# Editing a minibinder against a Ruegeria single-stranded DNA-binding protein

Target, a single-stranded DNA-binding protein from an unclassified Ruegeria: MINATVTGRLGRDAELREHNGKPVLNMSIASRVGKDQTIWVSASFWGVRAERIAPMLTKGAAVAVVGAIDLLERDGRTYLRCDVRDVDILATAPAQDTKDAYAQ

Starting design, a 91-residue minibinder: SLLSWSENLVLFLDGIDEIIEEEGLELSEEYTDNFGMTMANLAVFEGVEITKEEFKDVAREYIKANKDSDDYFGVAIAVFDEIVAELKAQQ

Backbone model:
Amino acid sequence: MINATVTGRLGRDAELREHNGKPVLNMSIASRVGKDQTIWVSASFWGVRAERIAPMLTKGAAVAVVGAIDLLERDGRTYLRCDVRDVDILATAPAQDTKDAYAQ
Amino acid sequence: SLLSWSENLVLFLDGIDEIIEEEGLELSEEYTDNFGMTMANLAVFEGVEITKEEFKDVAREYIKANKDSDDYFGVAIAVFDEIVAELKAQQ
Repeated sequence: MINATVTGRLGRDAELREHNGKPVLNMSIASRVGKDQTIWVSASFWGVRAERIAPMLTKGAAVAVVGAIDLLERDGRTYLRCDVRDVDILATAPAQDTKDAYAQ
Repeated sequence: SLLSWSENLVLFLDGIDEIIEEEGLELSEEYTDNFGMTMANLAVFEGVEITKEEFKDVAREYIKANKDSDDYFGVAIAVFDEIVAELKAQQ
């Protein structure tokens, strides 16, 4: 087992789905790992806490996730998954339309 | 008989590549990579063995209908859920 902390920004709003009563929060994390290098990490966070935090996990949010890491190399590409045990929101994305919908 | 995340990922990426070729689709690497990784995560978490053909049988129409969607995580989850429901119906 490899356990790691992954930091990065969400490439899109985190997706909260419920299938057969099992909530899942899927995060696509763009992690910068060099000068101009980005690695995508597919992070999944299952359970009732996923429903509570989902509204704060919008595109551009900075996050840290902690969990088990798996990887695959296929056709010259590297694929990373994180089975998230805990997530921390480092910075929310800037709010665009908060005052009376559009006063910003 | 449960597959590892890596074995699941190869299976789902192969299935997606076949759907793309068979249907004449054009999908971004971001779409296909994240779709495959989402499927593999779910299969491992739920402890479900899915064959490539079981995946393709369900995924084909979802991907065709949603090839331009920004919500490809949601598409992958819907596909997974339907496959699991079908597998449970066979038990």

The site lay mostly on the target's strands. Binder helix 1 rested against target L72, R74 and Y79, helix 2 ran past target R77, Y79, S42 and W46, and helix 4 met target R12, E15, R17 and N26. All structures were model-generated, and binding effects were predicted from them, not measured.

## Trial 1: L9Y

L9Y sent predicted binding sharply downward, and the starting sequence remained the working design. Binder L9, in helix 1, had packed against target L72 and Y79. The variant could not be placed reliably, so it is only an inference that tyrosine was too bulky or polar for this hydrophobic spot.

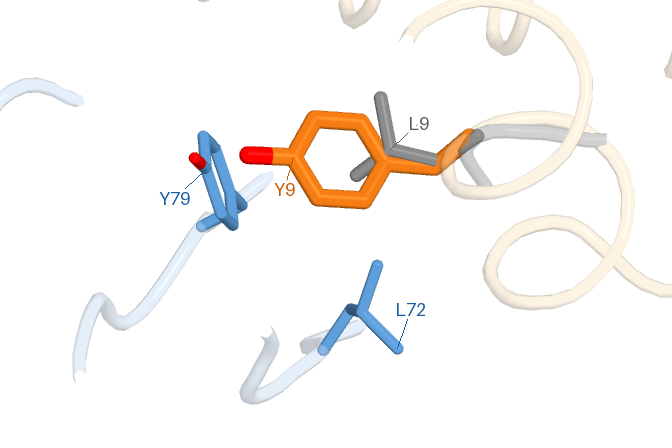
L9Y laid onto the earlier pose, with the old side chain gray, the new one orange, and target L72 and Y79 blue. Only one of the repeated predictions is pictured each time, with dashes for its possible hydrogen bonds; the discussion ignores those that don't recur across predictions.

## Trial 2: S6T and D71E

The predicted binding call for S6T with D71E was weaker than the working design, and neither was kept. Binder S6, in helix 1, had touched target L72, while binder loop residue D71 formed a salt bridge with target R17 near the like-charged E15. Both edits added a carbon while preserving chemistry, but the resulting pose was uncertain and their effects could not be separated.

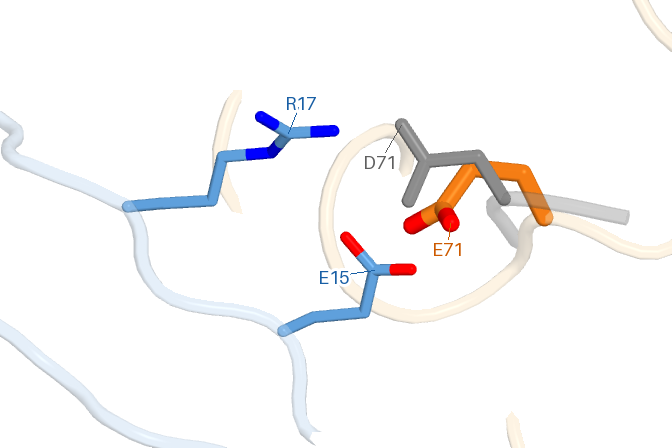
D71E laid onto the earlier pose, beside target E15 and R17.

## Trial 3: D17M and G74D

The D17M/G74D variant's predicted affinity stayed about level with the working design, which was retained. In helix 1, methionine gave up binder D17's salt bridge to target R74. In helix 4, the new aspartate bridged to target R17, which glycine had only grazed. Binder V10 gained a backbone hydrogen bond to target R74, and binder D71 lost both its bridge to target R17 and its proximity to E15. Gains and losses may have cancelled.

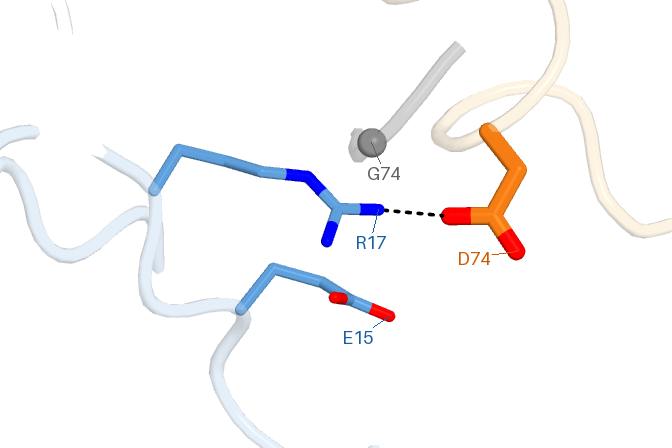
G74D with target E15 and R17.

## Trial 4: D33W

D33W was evaluated for its effect on binding, and the prediction was strongly unfavorable, so it was dropped. Binder D33, in helix 2, had formed a salt bridge with target R77 while hydrogen-bonding to and packing against Y79. No dependable pose emerged with tryptophan. Losing the charge was a plausible cause, perhaps compounded by bulk.

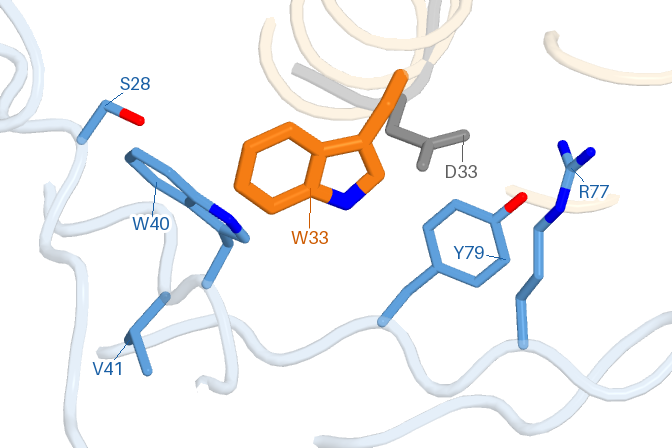
D33W among target S28, W40, V41, R77 and Y79.

## Trial 5: F45Y

For F45Y, predicted binding was higher, and the variant became the working design. This helix 2 position lay against target W46 both before and after, so the contacts did not explain the gain. Tyrosine preserved the aromatic ring and added a hydroxyl, which may suit the polar surroundings.

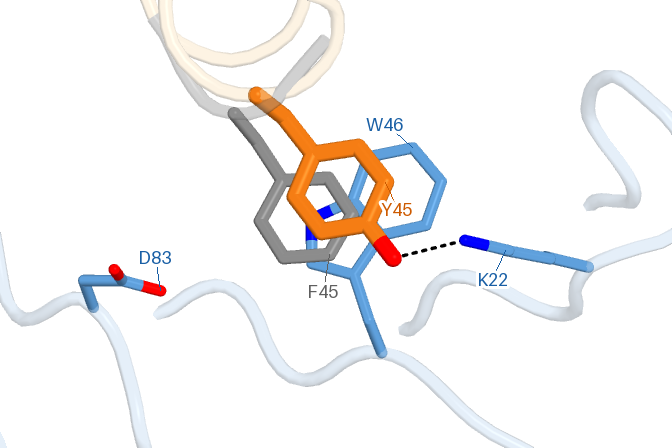
F45Y with target K22, W46 and D83.

## Trial 6: W5E and N41Q

As modelled, the W5E/N41Q variant's affinity was far lower than the working design's, and it was discarded. Binder W5, in helix 1, had spread across target D70, L71, Y79 and R81, and binder N41, in helix 2, had hydrogen-bonded to that same arginine. The variant's placement was unresolved. Trading a broad ring for a carboxylate probably cost packing, though the longer amide at position 41 could also have contributed.

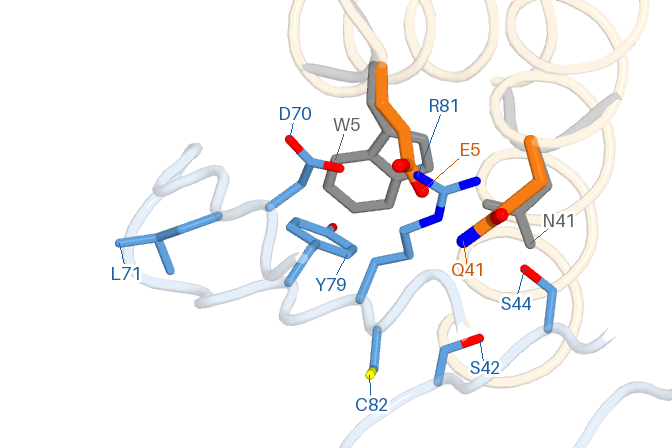
W5E and N41Q laid onto the earlier pose, near target S42, S44, D70, L71, Y79 and R81.

## Trial 7: L13E

With L13E, the direction of predicted binding was steeply downward, and leucine stayed. Binder L13, in helix 1, had rested on target R74 and Y79. Although glutamate can pair with arginine, the variant had no trustworthy pose. The position apparently needed nonpolar surface against the tyrosine ring and the arginine's carbon chain.

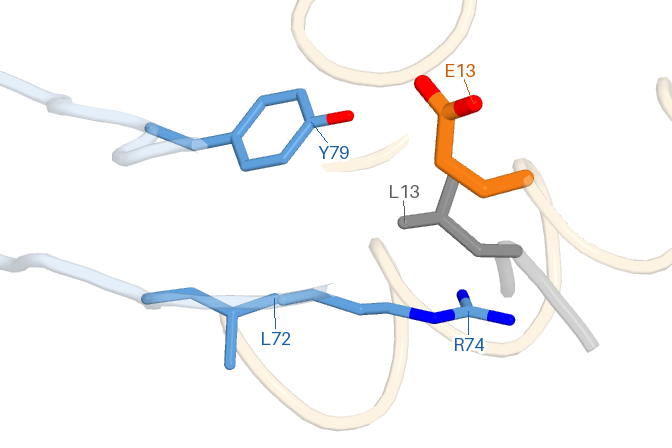
L13E with target L72, R74 and Y79.

## Trial 8: W5Y and L9F

The computed binding call for W5Y with L9F was much weakened, and both were dropped. The original helix 1 residues had shared target Y79, with binder W5 also covering target D70, L71 and R81, and binder L9 covering target L72. New contacts could not be assigned with confidence. Size and shape may have mattered more than aromatic character, but neither edit was isolated.

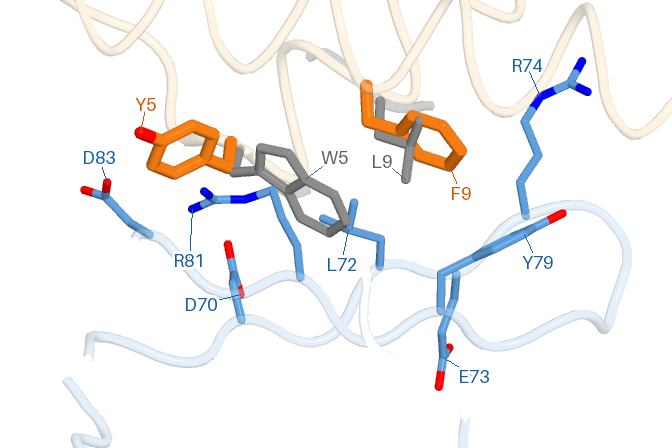
W5Y and L9F near target D70, L72, R74, Y79 and R81.

## Trial 9: L9D and D71E

The L9D/D71E variant's expected affinity sank far below the working design, which stood. No reliable pose was found. Aspartate put a charge where binder L9 had met target L72 and Y79, and its result, like that of L9Y, fitted a preference for a compact hydrophobic residue. The accompanying loop edit, near target E15 and R17, may have shared the blame.

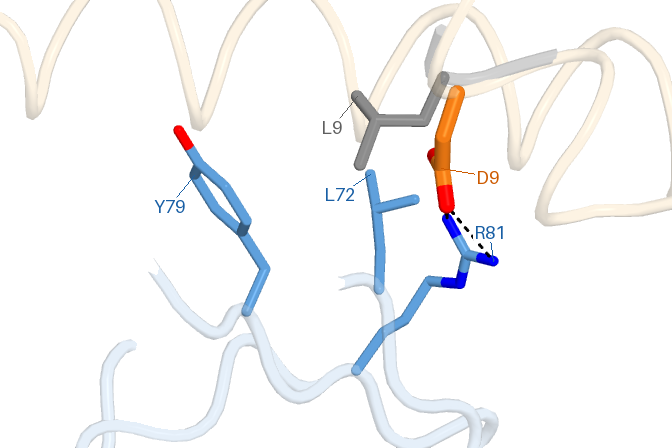
L9D with target L72, Y79 and R81.

## Trial 10: V10E and D17E

V10E and D17E were evaluated together, and the binding prediction was favorable, so both joined the working design. Binder position 10 exchanged packing on target L72 for a salt bridge to target R74. Binder E17 kept the bridge that aspartate had made to that arginine, though it approached the like-charged target D75. Extra acidity along helix 1 plausibly outweighed this repulsion, but the credit belonged to the pair.

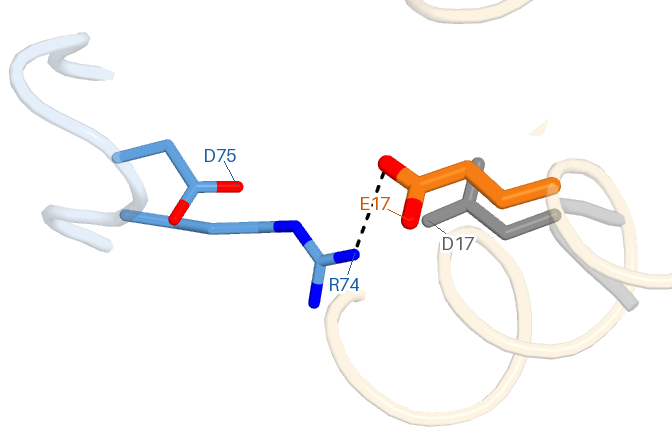
D17E with target R74 and D75.

## Trial 11: E46L

For E46L, computed binding was much lower, and the edit was rejected. Binder E46, in helix 2, had touched and hydrogen-bonded to target H19, whereas leucine kept only the packing. The pose shifted: binder L42 left target H19 and W46, and binder D71 switched its salt bridge from target R17 to R12. New contacts from binder W5 to target L80 and binder N41 to target S42 evidently did not compensate. The glutamate's hydrogen bond may have helped hold the helix in register.

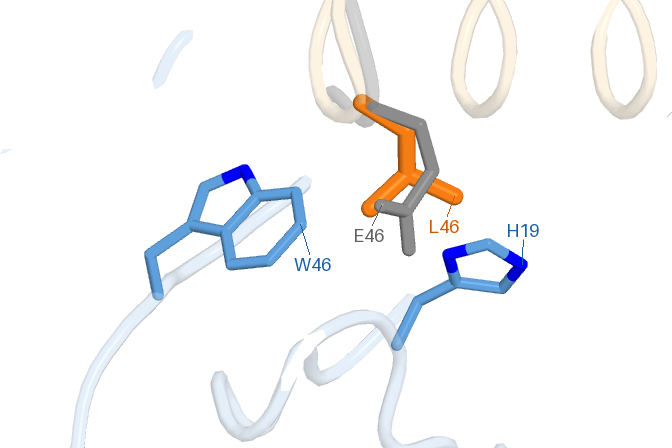
E46L with target H19 and W46, the old binder laid onto the new pose.

## Trial 12: E10K and F73G

Compared with the working design, the E10K/F73G variant's modelled affinity was far lower, and it was set aside. Binder K10 lay against target L72 and lost the salt bridge to R74. In helix 4, binder F73 had covered target E15, R17, V24 and N26, while glycine merely brushed R17. Binder N34 and N41 gained hydrogen bonds to target R12 and S44, respectively. The charge reversal, the missing ring or glycine's tendency to loosen helices could each have contributed to the drop.

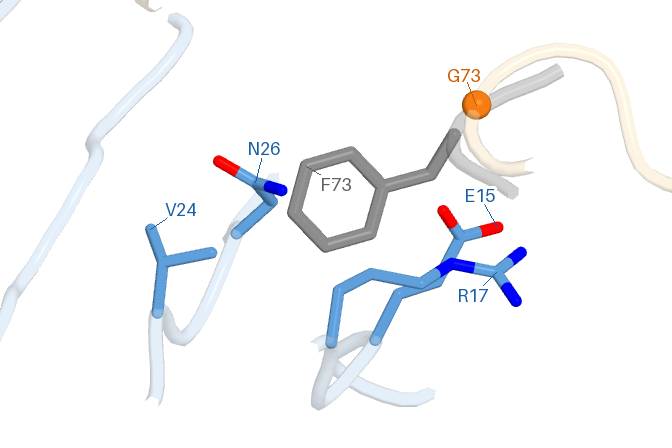
F73G with target E15, R17, V24 and N26.

## Trial 13: W5H

W5H moved predicted binding sharply downward and was not kept. Binder W5's packing across target D70, L71, Y79 and R81 gave way to an uncertain pose. This edit isolated position 5. Histidine, like the glutamate and tyrosine tried earlier, is smaller and more polar than tryptophan, suggesting that the patch needed the full indole surface.

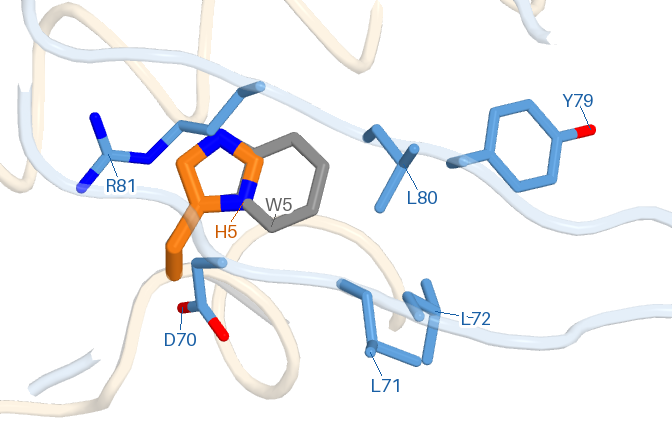
W5H among target D70, L71, L72, Y79, L80 and R81.

## Trial 14: D33Q

The predicted binding call for D33Q was greatly weakened, leaving the working design unchanged. Binder Q33 packed against target R77 and Y79, but a neutral hydrogen bond replaced the salt bridge to R77, and the hydrogen bond to Y79 disappeared. Polarity alone seemed a poor substitute for negative charge.

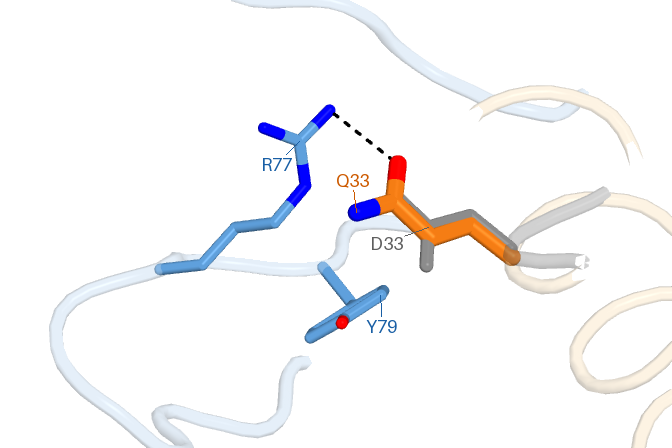
D33Q with target R77 and Y79.

## Trial 15: I77Y

The I77Y variant's predicted affinity rose above the working design, which it replaced. In helix 4, isoleucine had reached only target R17. Tyrosine extended over target H19, V24 and N26 as well, and hydrogen-bonded to N26. Binder N41 gained hydrogen bonds to target S42 and S44, while binder D71 and F73 lost contact with target R17, and binder L42 with target H19. A broad ring with a polar tip appeared to suit this mixed surface.

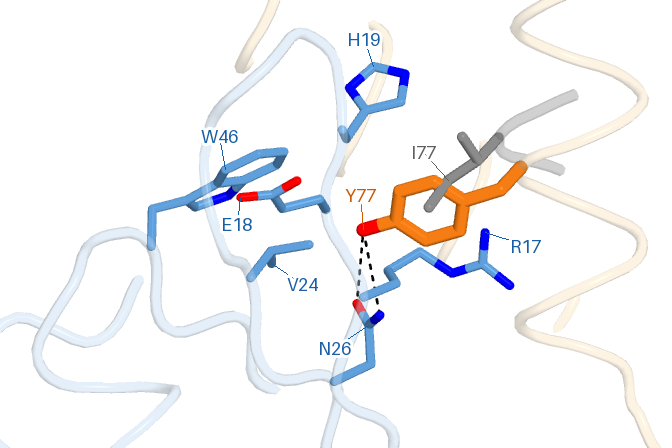
I77Y near target R17, H19, V24 and N26.

## Trial 16: E21K

E21K was evaluated next, and its predicted effect on binding was roughly neutral, so it was not carried forward. Neither side chain at this helix 1 position made a lasting contact with the target, which probably explained why reversing the charge mattered little.

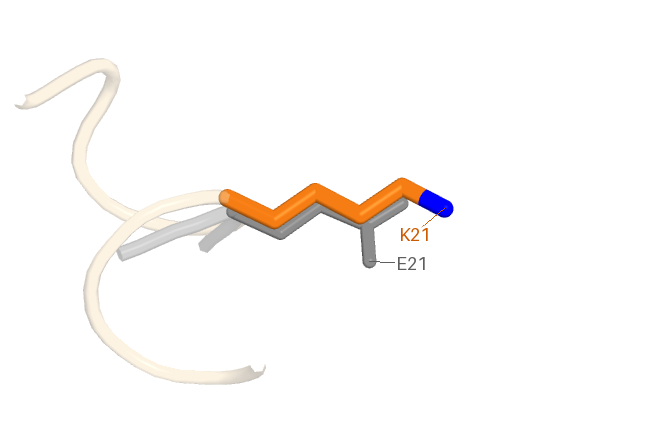
E21K, with no target residue near enough to draw.

## Trial 17: D33L

For D33L, expected binding was far lower, and aspartate stayed. Leucine still touched target Y79 but could neither hydrogen-bond to it nor pair with R77. Binder L13 and L42 came away from target Y79 and W46, respectively, although binder E30 and Y72 picked up target W40 and S28. Tryptophan, glutamine and leucine had all removed the negative charge, making that the likeliest common cause.

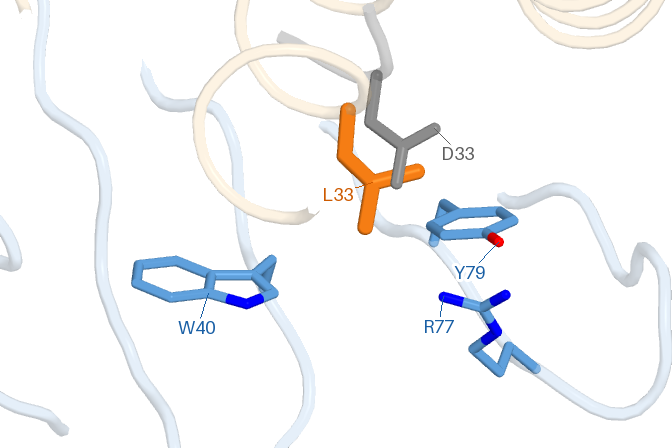
D33L with target W40, R77 and Y79.

## Trial 18: F73Y and F80Y

As modelled, the F73Y/F80Y variant's affinity was higher than the working design's, and both helix 4 edits were adopted. Binder Y73 stayed against target E15 and N26, lost contact with M27 and hydrogen-bonded to the backbone of S28. Binder Y80 lay on target H19 as phenylalanine had, while binder E46 ceased packing there. The new hydrogen bond was a plausible source of the gain, but neither edit was tested alone.

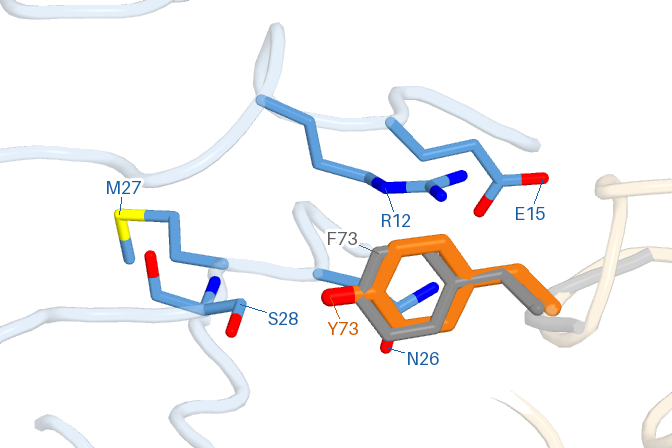
F73Y with target R12, E15, N26, M27 and S28.

## Trial 19: L13F

L13F moved predicted binding in no clear direction, and the working design stood. Phenylalanine retained binder L13's packing against target R74 and Y79 and added L72, while binder D33 lost its hydrogen bond to target Y79. These changes may have offset each other. Set beside L13E, the result suggested that hydrophobic character mattered more here than exact shape.

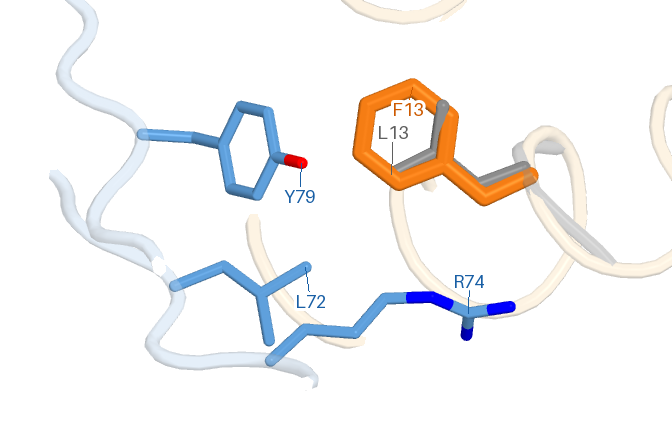
L13F with target L72, R74 and Y79.

## The final design

The best design came from trial 18 and carried V10E, D17E, F45Y, F73Y, I77Y and F80Y. Its predicted binding was far better than the starting design's, and its interface was modelled with confidence.

Final sequence: SLLSWSENLELFLDGIEEIIEEEGLELSEEYTDNFGMTMANLAVYEGVEITKEEFKDVAREYIKANKDSDDYYGVAYAVYDEIVAELKAQQ

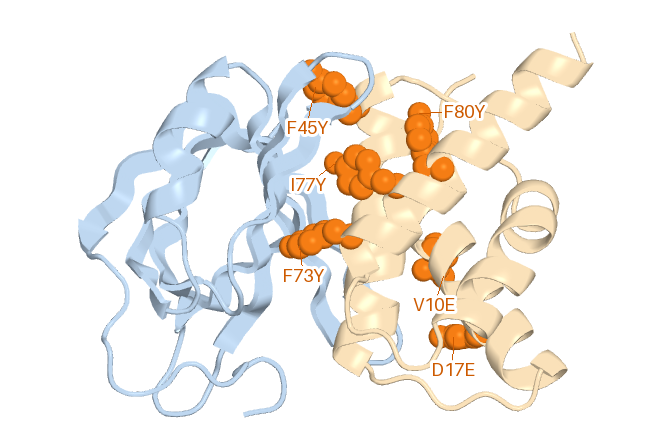
The whole final complex, with the target pale blue, the binder pale orange and the side chains that differ from the start as orange spheres.

## What this target wants from a binder

The predictions favor a hydrophobic center around target L72 and Y79, supplied by tryptophan at binder position 5, leucine at 9, and leucine or phenylalanine at 13. Around it they favor acids: binder D33 facing target R77, binder E10, D14 and E17 surrounding target R74, and binder E46 hydrogen-bonding to target H19.

They also favor tyrosine where a ring can lie among polar groups, at binder position 45 against target W46 and at 77 beside target V24 and N26. Tyrosines at binder 73 and 80 were supported only as a pair, as were the glutamates at 10 and 17.

The predictions argue against shrinking binder W5, putting a bulky or polar residue at 9, making 13 acidic, neutralizing D33 or replacing E46 with a nonpolar residue. They likewise disfavor combining a positive charge at binder 10 with removal of the ring at 73.